Designing an antibody Fv against a Nonomuraea Ig-like domain

The target was an Ig-like domain-containing protein from Nonomuraea, possibly a single domain of it: MVGWCIAVLGAAMLAAPSTQAAGGYICVTGEFSQGRVSAENCAGNGLRDVTVIIWYGDAGTYTCRNATFYPLASHLEATGCAV

The starting design was an Fv with a heavy chain (HC) and a light chain (LC): VH: QVQLVQSGAEVKKPGSSVKVSCKASGGTFGGYPVSWVRQAPGQGLEWMGWIIAKYGITNYAQKFQGRVIITADESSNTAYMELNSLKSEDTAVYYCAKPRQRVRMDSDAPPPFAMDIWGQGTMVTVSS VL: DIVLTQTPLSLPVSLGDQASISCRSSQSLEQFEFFIQLHWYLQKPGQSPKLLIYKASNRASGVPDRFSGSGSGTDFTLKISRVEAEDLGVYFCSQLQLQLHTTFGAGTKLELK

A model of the two together, with the target as the first chain:
Amino acid sequence: MVGWCIAVLGAAMLAAPSTQAAGGYICVTGEFSQGRVSAENCAGNGLRDVTVIIWYGDAGTYTCRNATFYPLASHLEATGCAV
Amino acid sequence: QVQLVQSGAEVKKPGSSVKVSCKASGGTFGGYPVSWVRQAPGQGLEWMGWIIAKYGITNYAQKFQGRVIITADESSNTAYMELNSLKSEDTAVYYCAKPRQRVRMDSDAPPPFAMDIWGQGTMVTVSS
Amino acid sequence: DIVLTQTPLSLPVSLGDQASISCRSSQSLEQFEFFIQLHWYLQKPGQSPKLLIYKASNRASGVPDRFSGSGSGTDFTLKISRVEAEDLGVYFCSQLQLQLHTTFGAGTKLELK
């Protein structure tokens, strides 16, 4: 990802937000309804603008604006999702 | 499909460390978990952990927590398993494994944590 | 953690026999749709393991139809309708647990009498 300070140097006198690869999750099962994803056995990271891949159930690749990940249950709740 | 090609056999002394490599050939890891599994001579399979290189996340079996470090270098399509403070009971064949890339989401396929593609194995012998 | 208990540990057969291998989970797998995470592997002598059955009953690509898997809850079975020489080796069941850890059974060695 963009990791050199030249992007930071373009904003060197101002703190620039770090640029990272978009976050995402791979989930074994999940449901999609009304812009929401509820998914199980997920691995990944990210809280905003994440890609969610659901393997079974409502299988597909979703782009979601917000995500809450529950690591002990490996459970994901995401909102603002579209196919 | 991707093939997983592992580094060669190693002989190590107790108390040392080993780092086994696993290179994806003919593709990438695809944002899927790469698991490490070992098998002591005449024994069963023992899961050690996995890494999802795309997201930089790891997961370790409780038994190996604190001794194993799993890493990856996406630019070279290579994952690594490092086991520290080796003991004779760490003598085993070490495998990497990953799920098959799913081409069509509307077709049935093994799930993302299944180990469909396996490396050839790396024998690590720990002896005085 | 979930413990997978395989029986028998050794299964001597003659070629052409039916064979049945059991994998029992210490917890019900249906409660969390964990049957999706129950898989069978075959390791032939001198080879890496190979995925044989996934999601309890689905044959992996290239697996002959003499292999079948079944089960639910805590009890799962792999059957071979007519054992051939290339079927000899060690069969492992596996299950993905919560927090995405994998557990293997101890293995069942299918061998000639």

All structures and binding effects described here were computed, not measured. Numbering is sequential along each chain. Binder residues and replacements carry HC or LC, and unmarked residues are the target's.

At the start, HC CDR-H3 lay over Trp55 and Tyr56 in a target loop and reached the strand residues Ile26 and Val28. HC Tyr32 also leaned on Trp55 and Ile26. CDR-H2 covered Gly24 and Ala43 to Asn45, while LC CDR-L3 met Asn41, Ala43 and Ser74. Each mutant was made from, and compared with, the best design so far, the incumbent.

HC Y55L, in CDR-H2, was expected to give a stronger binder. The tyrosine had rested on Gly24 and made a backbone hydrogen bond to Asn45. Leucine gave up that bond but packed against Gly24, Tyr25, Thr51 and Ile53, suggesting that this largely nonpolar strand surface suited it better than a long ring. LC Leu98 also gained packing and a backbone hydrogen bond at Ser74. This mutant became the incumbent.

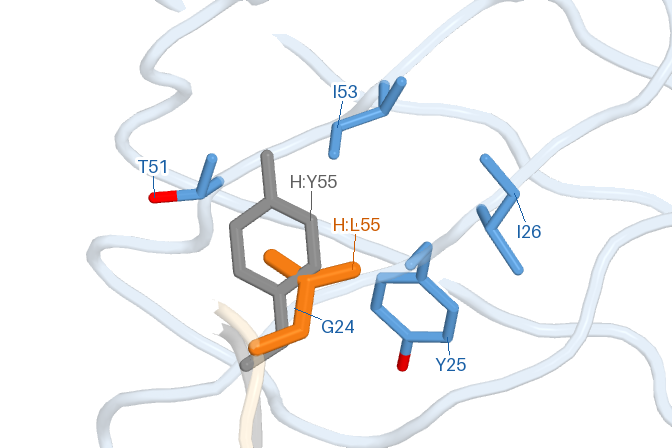
HC Y55L near Gly24, Tyr25, Thr51 and Ile53, with the old binder laid onto the new pose (old side chain gray, new one orange, target residues blue). Here and below, any dashes link polar atoms that lie close in one sampled model; the description keeps to bonds found in a majority of the models.

With LC L98Y/L100I, in CDR-L3, predicted affinity fell. LC Leu98 had packed on Ala73 and Ser74, but tyrosine only grazed Asn41 and Ser74 and lacked the backbone bond. LC Leu100 had covered Asn41, Cys42 and Ala43, whereas isoleucine found no lasting contact. Either loss could have been responsible.

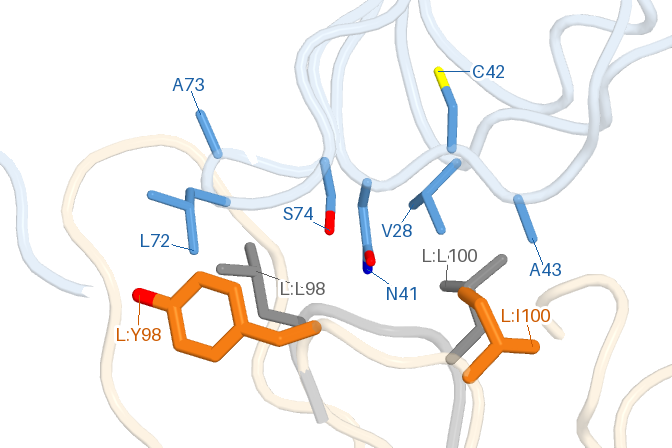
LC L98Y/L100I with Asn41, Cys42, Ala43, Ala73 and Ser74.

The mutant HC Y32Q/LC L96I ranked about the same as the incumbent, which stayed. Glutamine packed on Trp55 as tyrosine had, so an aromatic ring seemed unnecessary there. LC position 96 lost only a faint contact with Val28.

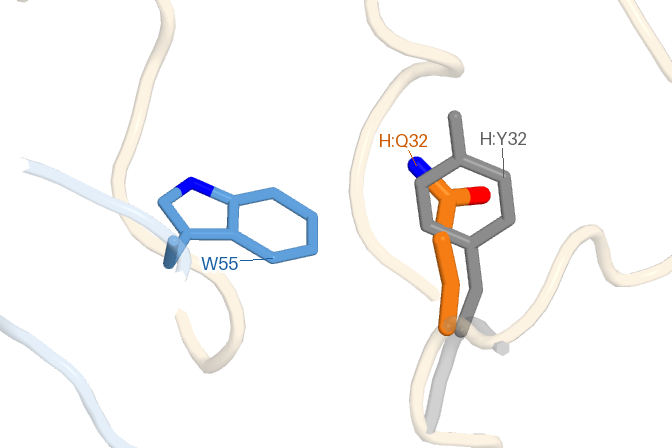
HC Y32Q beside Trp55.

HC R102S/HC M105F/LC L100F was expected to hurt. HC Arg102 had packed on Trp55 and hydrogen-bonded to its backbone, and the short serine did neither. HC Phe105 reached Trp55, and LC Phe100 spread over Ile26, Val28, Ala43 and Trp55. However, the pose shifted, and HC Tyr32, HC Trp50 and HC Leu55 each lost packing. New aromatic contacts apparently did not repay those losses.

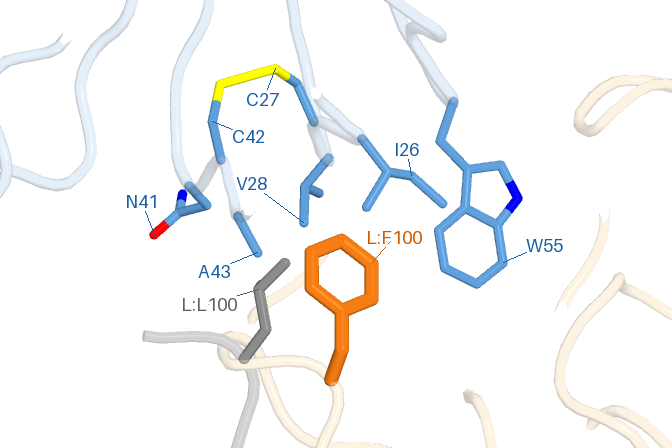
LC L100F with Ile26, Val28, Ala43 and Trp55.

Predicted affinity fell sharply with HC I52K/LC F32L. HC Ile52 had packed on Ile26, while LC Phe32 had only brushed Asn41. A charge against nonpolar Ile26 was a plausible cause, but the mutant could not be placed reliably on the target, leaving no new contacts to interpret.

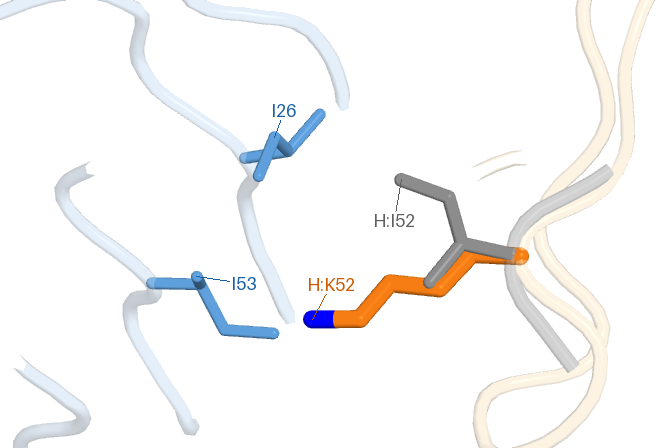
HC I52K laid onto the earlier design's pose, near Ile26 and Ile53.

HC A53P left predicted affinity about unchanged and was not kept. Neither alanine nor proline held a contact from this CDR-H2 position, and the loop seemed to tolerate the more rigid residue.

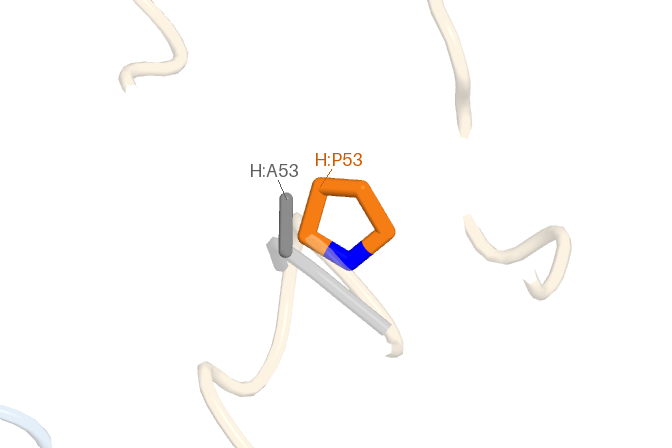
HC A53P, with no target residue close enough to draw.

LC E33N, in CDR-L1, was expected to make little difference, and the incumbent remained. Neither side chain engaged the target steadily, which probably explained why removing the charge mattered so little.

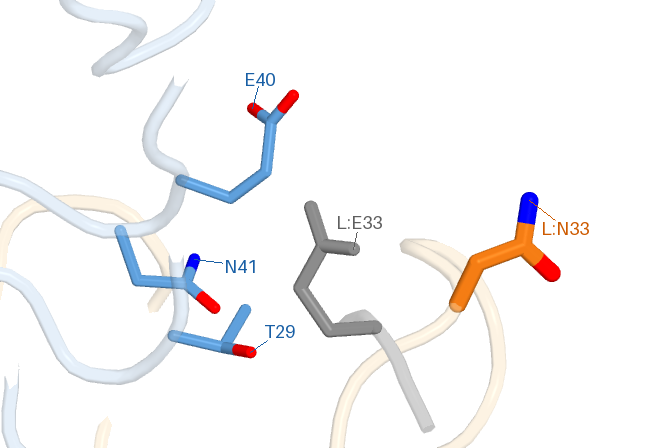
LC E33N with Thr29, Glu40 and Asn41.

The CDR-H3 mutant HC P111F/P112Y was expected to be a far weaker binder. The prolines had packed on Tyr56 and Trp55, respectively. Phenylalanine turned to Val28 and Trp55, and tyrosine made no stable contact. HC Arg102 and LC Phe35 lost packing, and LC Leu98 lost its bond to Ser74. Because proline restricts the backbone, the pair may have held the loop in shape.

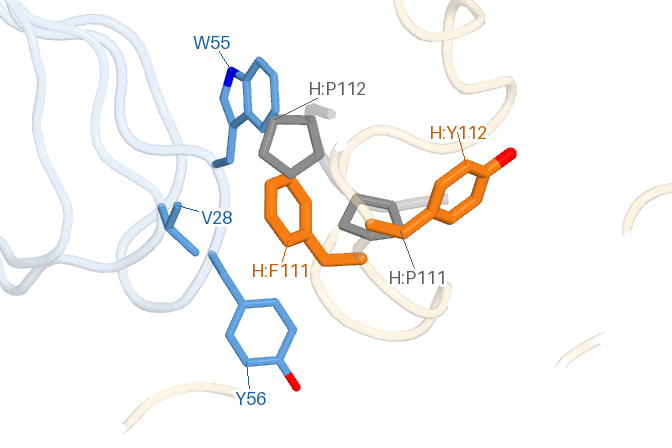
HC P111F/P112Y with Val28, Trp55 and Tyr56.

HC Y32M/R102K ranked worse. Methionine preserved the packing on Trp55, but lysine hardly reached that residue and lacked arginine's hydrogen bond, and HC Leu55 slipped off Ile53. Lysine keeps the charge without the flat, hydrogen-bonding guanidinium group, so charge alone may have been insufficient.

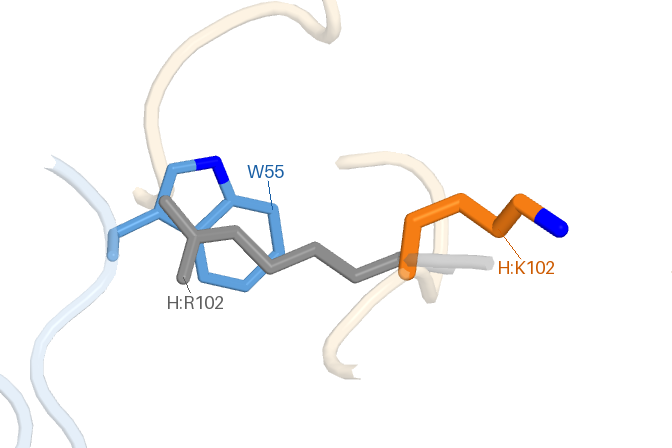
HC R102K beside Trp55, with the old binder laid onto the new pose.

For HC L55Y/P111V, predicted affinity fell. The restored tyrosine lay on Thr51, Ile53 and Thr61, abandoning Gly24 and Tyr25, and valine lost proline's contact with Tyr56. HC Arg102 also let go of Trp55. New hydrogen bonds from LC Gln99 to Pro71 and Ser74 evidently did not compensate.

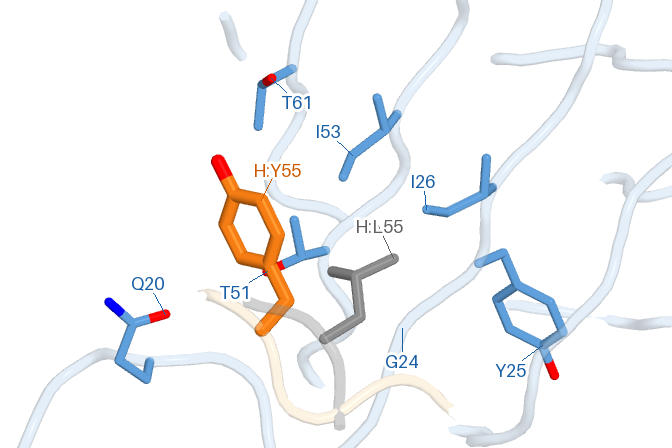
HC L55Y with Gly24, Tyr25, Thr51, Ile53 and Thr61.

HC R102K/LC L98Y was expected to be a weaker binder. Here lysine packed on Trp55 and tyrosine on Ser74, but the hydrogen bond to each was missing, as was the packing on Ala73. The result suggested that these bonds mattered, without separating their contributions.

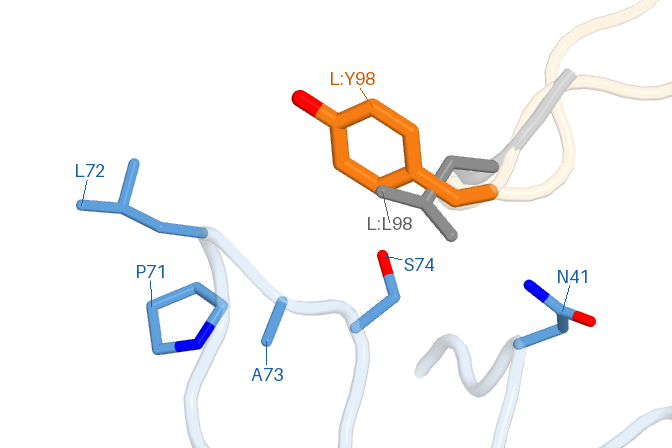
LC L98Y with Pro71, Leu72, Ala73 and Ser74.

The combination HC Y32R/LC L96M/LC L100R ranked far worse. HC Arg32 scarcely met Trp55, LC Met96 made no steady contact, and LC Arg100 lost leucine's hold on Asn41 to Ala43. The pose moved, pulling CDR-H2 residues off Ile26, Ala43 and Gly44. Long, charged side chains probably fitted these uncharged surfaces poorly.

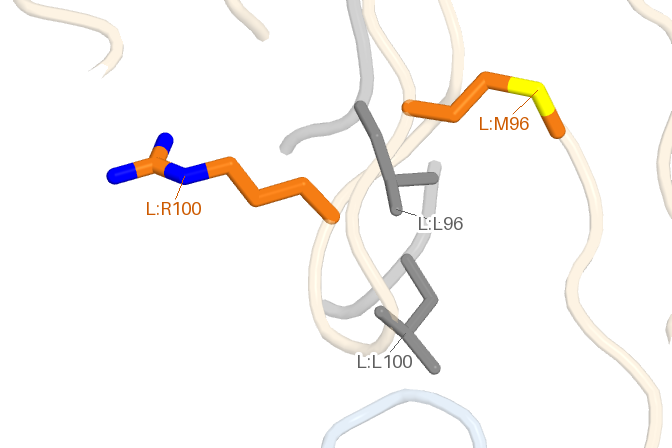
LC L100R and LC L96M, with the old binder laid onto the new pose and no target residue close enough to draw.

HC L55I/P111I was expected to hurt. HC Ile55 kept all of leucine's partners, while HC Ile111 only skimmed Tyr56, where proline had packed. The contacts pointed toward the lost proline, although a subtler cost at HC position 55 remained possible.

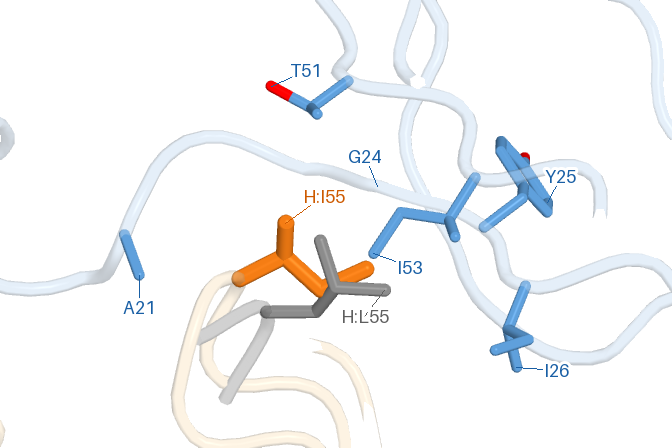
HC L55I with Gly24, Tyr25, Thr51 and Ile53.

LC L100I on its own lowered predicted affinity. Isoleucine retained Cys42 and Ala43 but missed Asn41, and LC Leu98 lost its packing on Ser74. These isomers differ in where they branch, so this site appeared sensitive to shape as well as hydrophobicity.

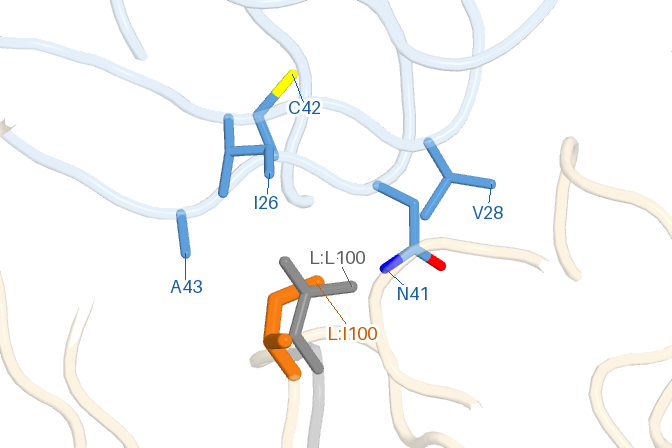
LC L100I with Asn41, Cys42 and Ala43.

The mutant HC G31N/I52Y/L55V ranked worse. Asparagine, like glycine, made only marginal contact, and tyrosine added Ile53 to the existing packing on Ile26. Valine kept only Thr51 among leucine's partners, probably being too short to span the patch. The bond from LC Leu98 to Ser74 also disappeared.

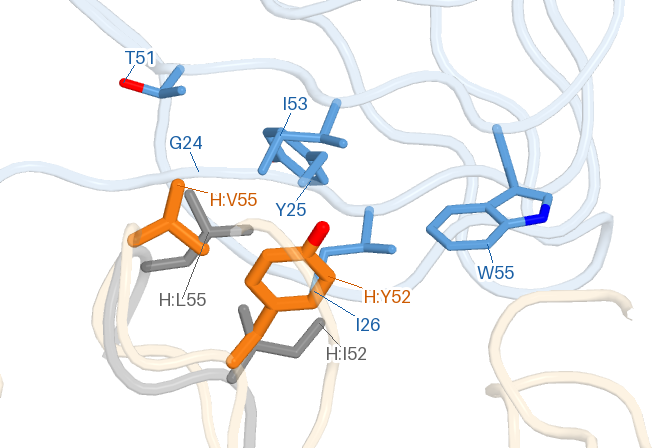
HC L55V and HC I52Y with Gly24, Tyr25, Ile26, Thr51 and Ile53.

With HC Y32A/M105D/A109L, predicted affinity rose. HC Ala32 still packed on Trp55, and HC Asp105 gave up only a weak contact with Ala59. Where HC Ala109 had just grazed Tyr56, leucine made a backbone hydrogen bond to it and packed on Trp55. HC Trp50 gained Ile26 and HC Pro112 gained Val28, although HC Arg102 and LC Leu98 lost some packing. Leucine against the indole ring was a plausible benefit, but no mutant isolated it. All three replacements entered the new incumbent.

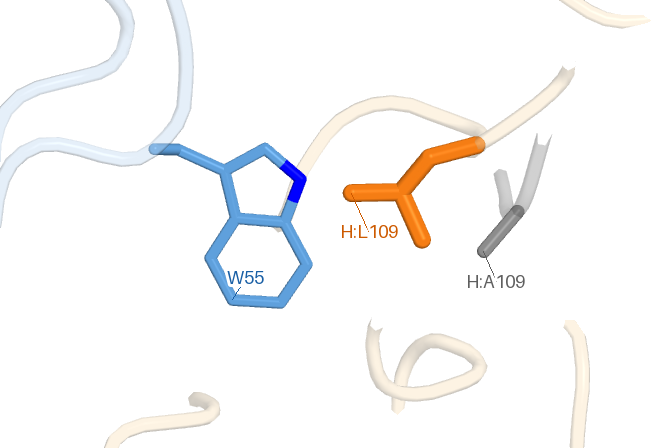
HC A109L beside Trp55.

HC I52V/A53P was expected to help. Valine packed on Ile26 as isoleucine had, and proline stayed clear of the target. Elsewhere, HC Pro33 and HC Phe113 gained packing on Ile26, and HC Pro110 gained a backbone bond to Tyr56. The smaller valine may have let its neighbors close in, but proline, though neutral in an earlier background, could have contributed. Both were kept.

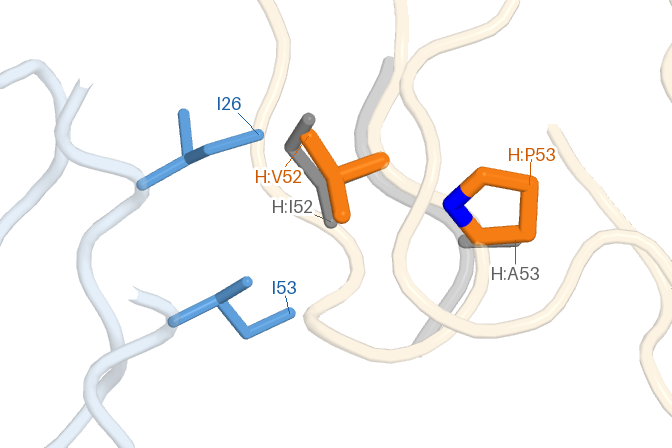
HC I52V/A53P with Ile26 and Ile53.

This design, carrying HC Y32A/I52V/A53P/Y55L/M105D/A109L, was the best overall, ranking far better than the start with a confidently predicted interface: VH: QVQLVQSGAEVKKPGSSVKVSCKASGGTFGGAPVSWVRQAPGQGLEWMGWIVPKLGITNYAQKFQGRVIITADESSNTAYMELNSLKSEDTAVYYCAKPRQRVRDDSDLPPPFAMDIWGQGTMVTVSS VL: DIVLTQTPLSLPVSLGDQASISCRSSQSLEQFEFFIQLHWYLQKPGQSPKLLIYKASNRASGVPDRFSGSGSGTDFTLKISRVEAEDLGVYFCSQLQLQLHTTFGAGTKLELK

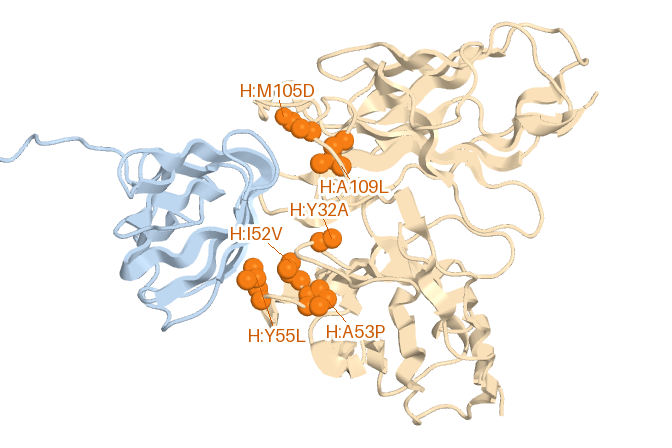
The final complex, with the target pale blue, the binder pale orange and side chains differing from the start as orange spheres.

The predictions favored nonpolar packing around Ile26, Val28, Trp55 and Tyr56, secured by hydrogen bonds to the target backbone. Around Trp55 and Tyr56, they favored HC Arg102 for its hydrogen bond, and HC Leu109 followed by the prolines at HC 110 to 112. HC position 32 did not need a ring. Ile26 was best served by a compact hydrophobic residue at HC 52, alongside HC Pro33, HC Trp50 and HC Phe113. Leucine was preferred at HC 55 for the Gly24, Tyr25, Thr51 and Ile53 patch, at LC 98 for Ala73 and Ser74, and at LC 100 for Asn41 to Ala43. The changes to avoid, mostly judged in combination, were replacing HC Arg102, HC Pro111 or HC Pro112, placing positive charge at HC 52 or LC 100, and exchanging those three leucines for aromatic or beta-branched residues.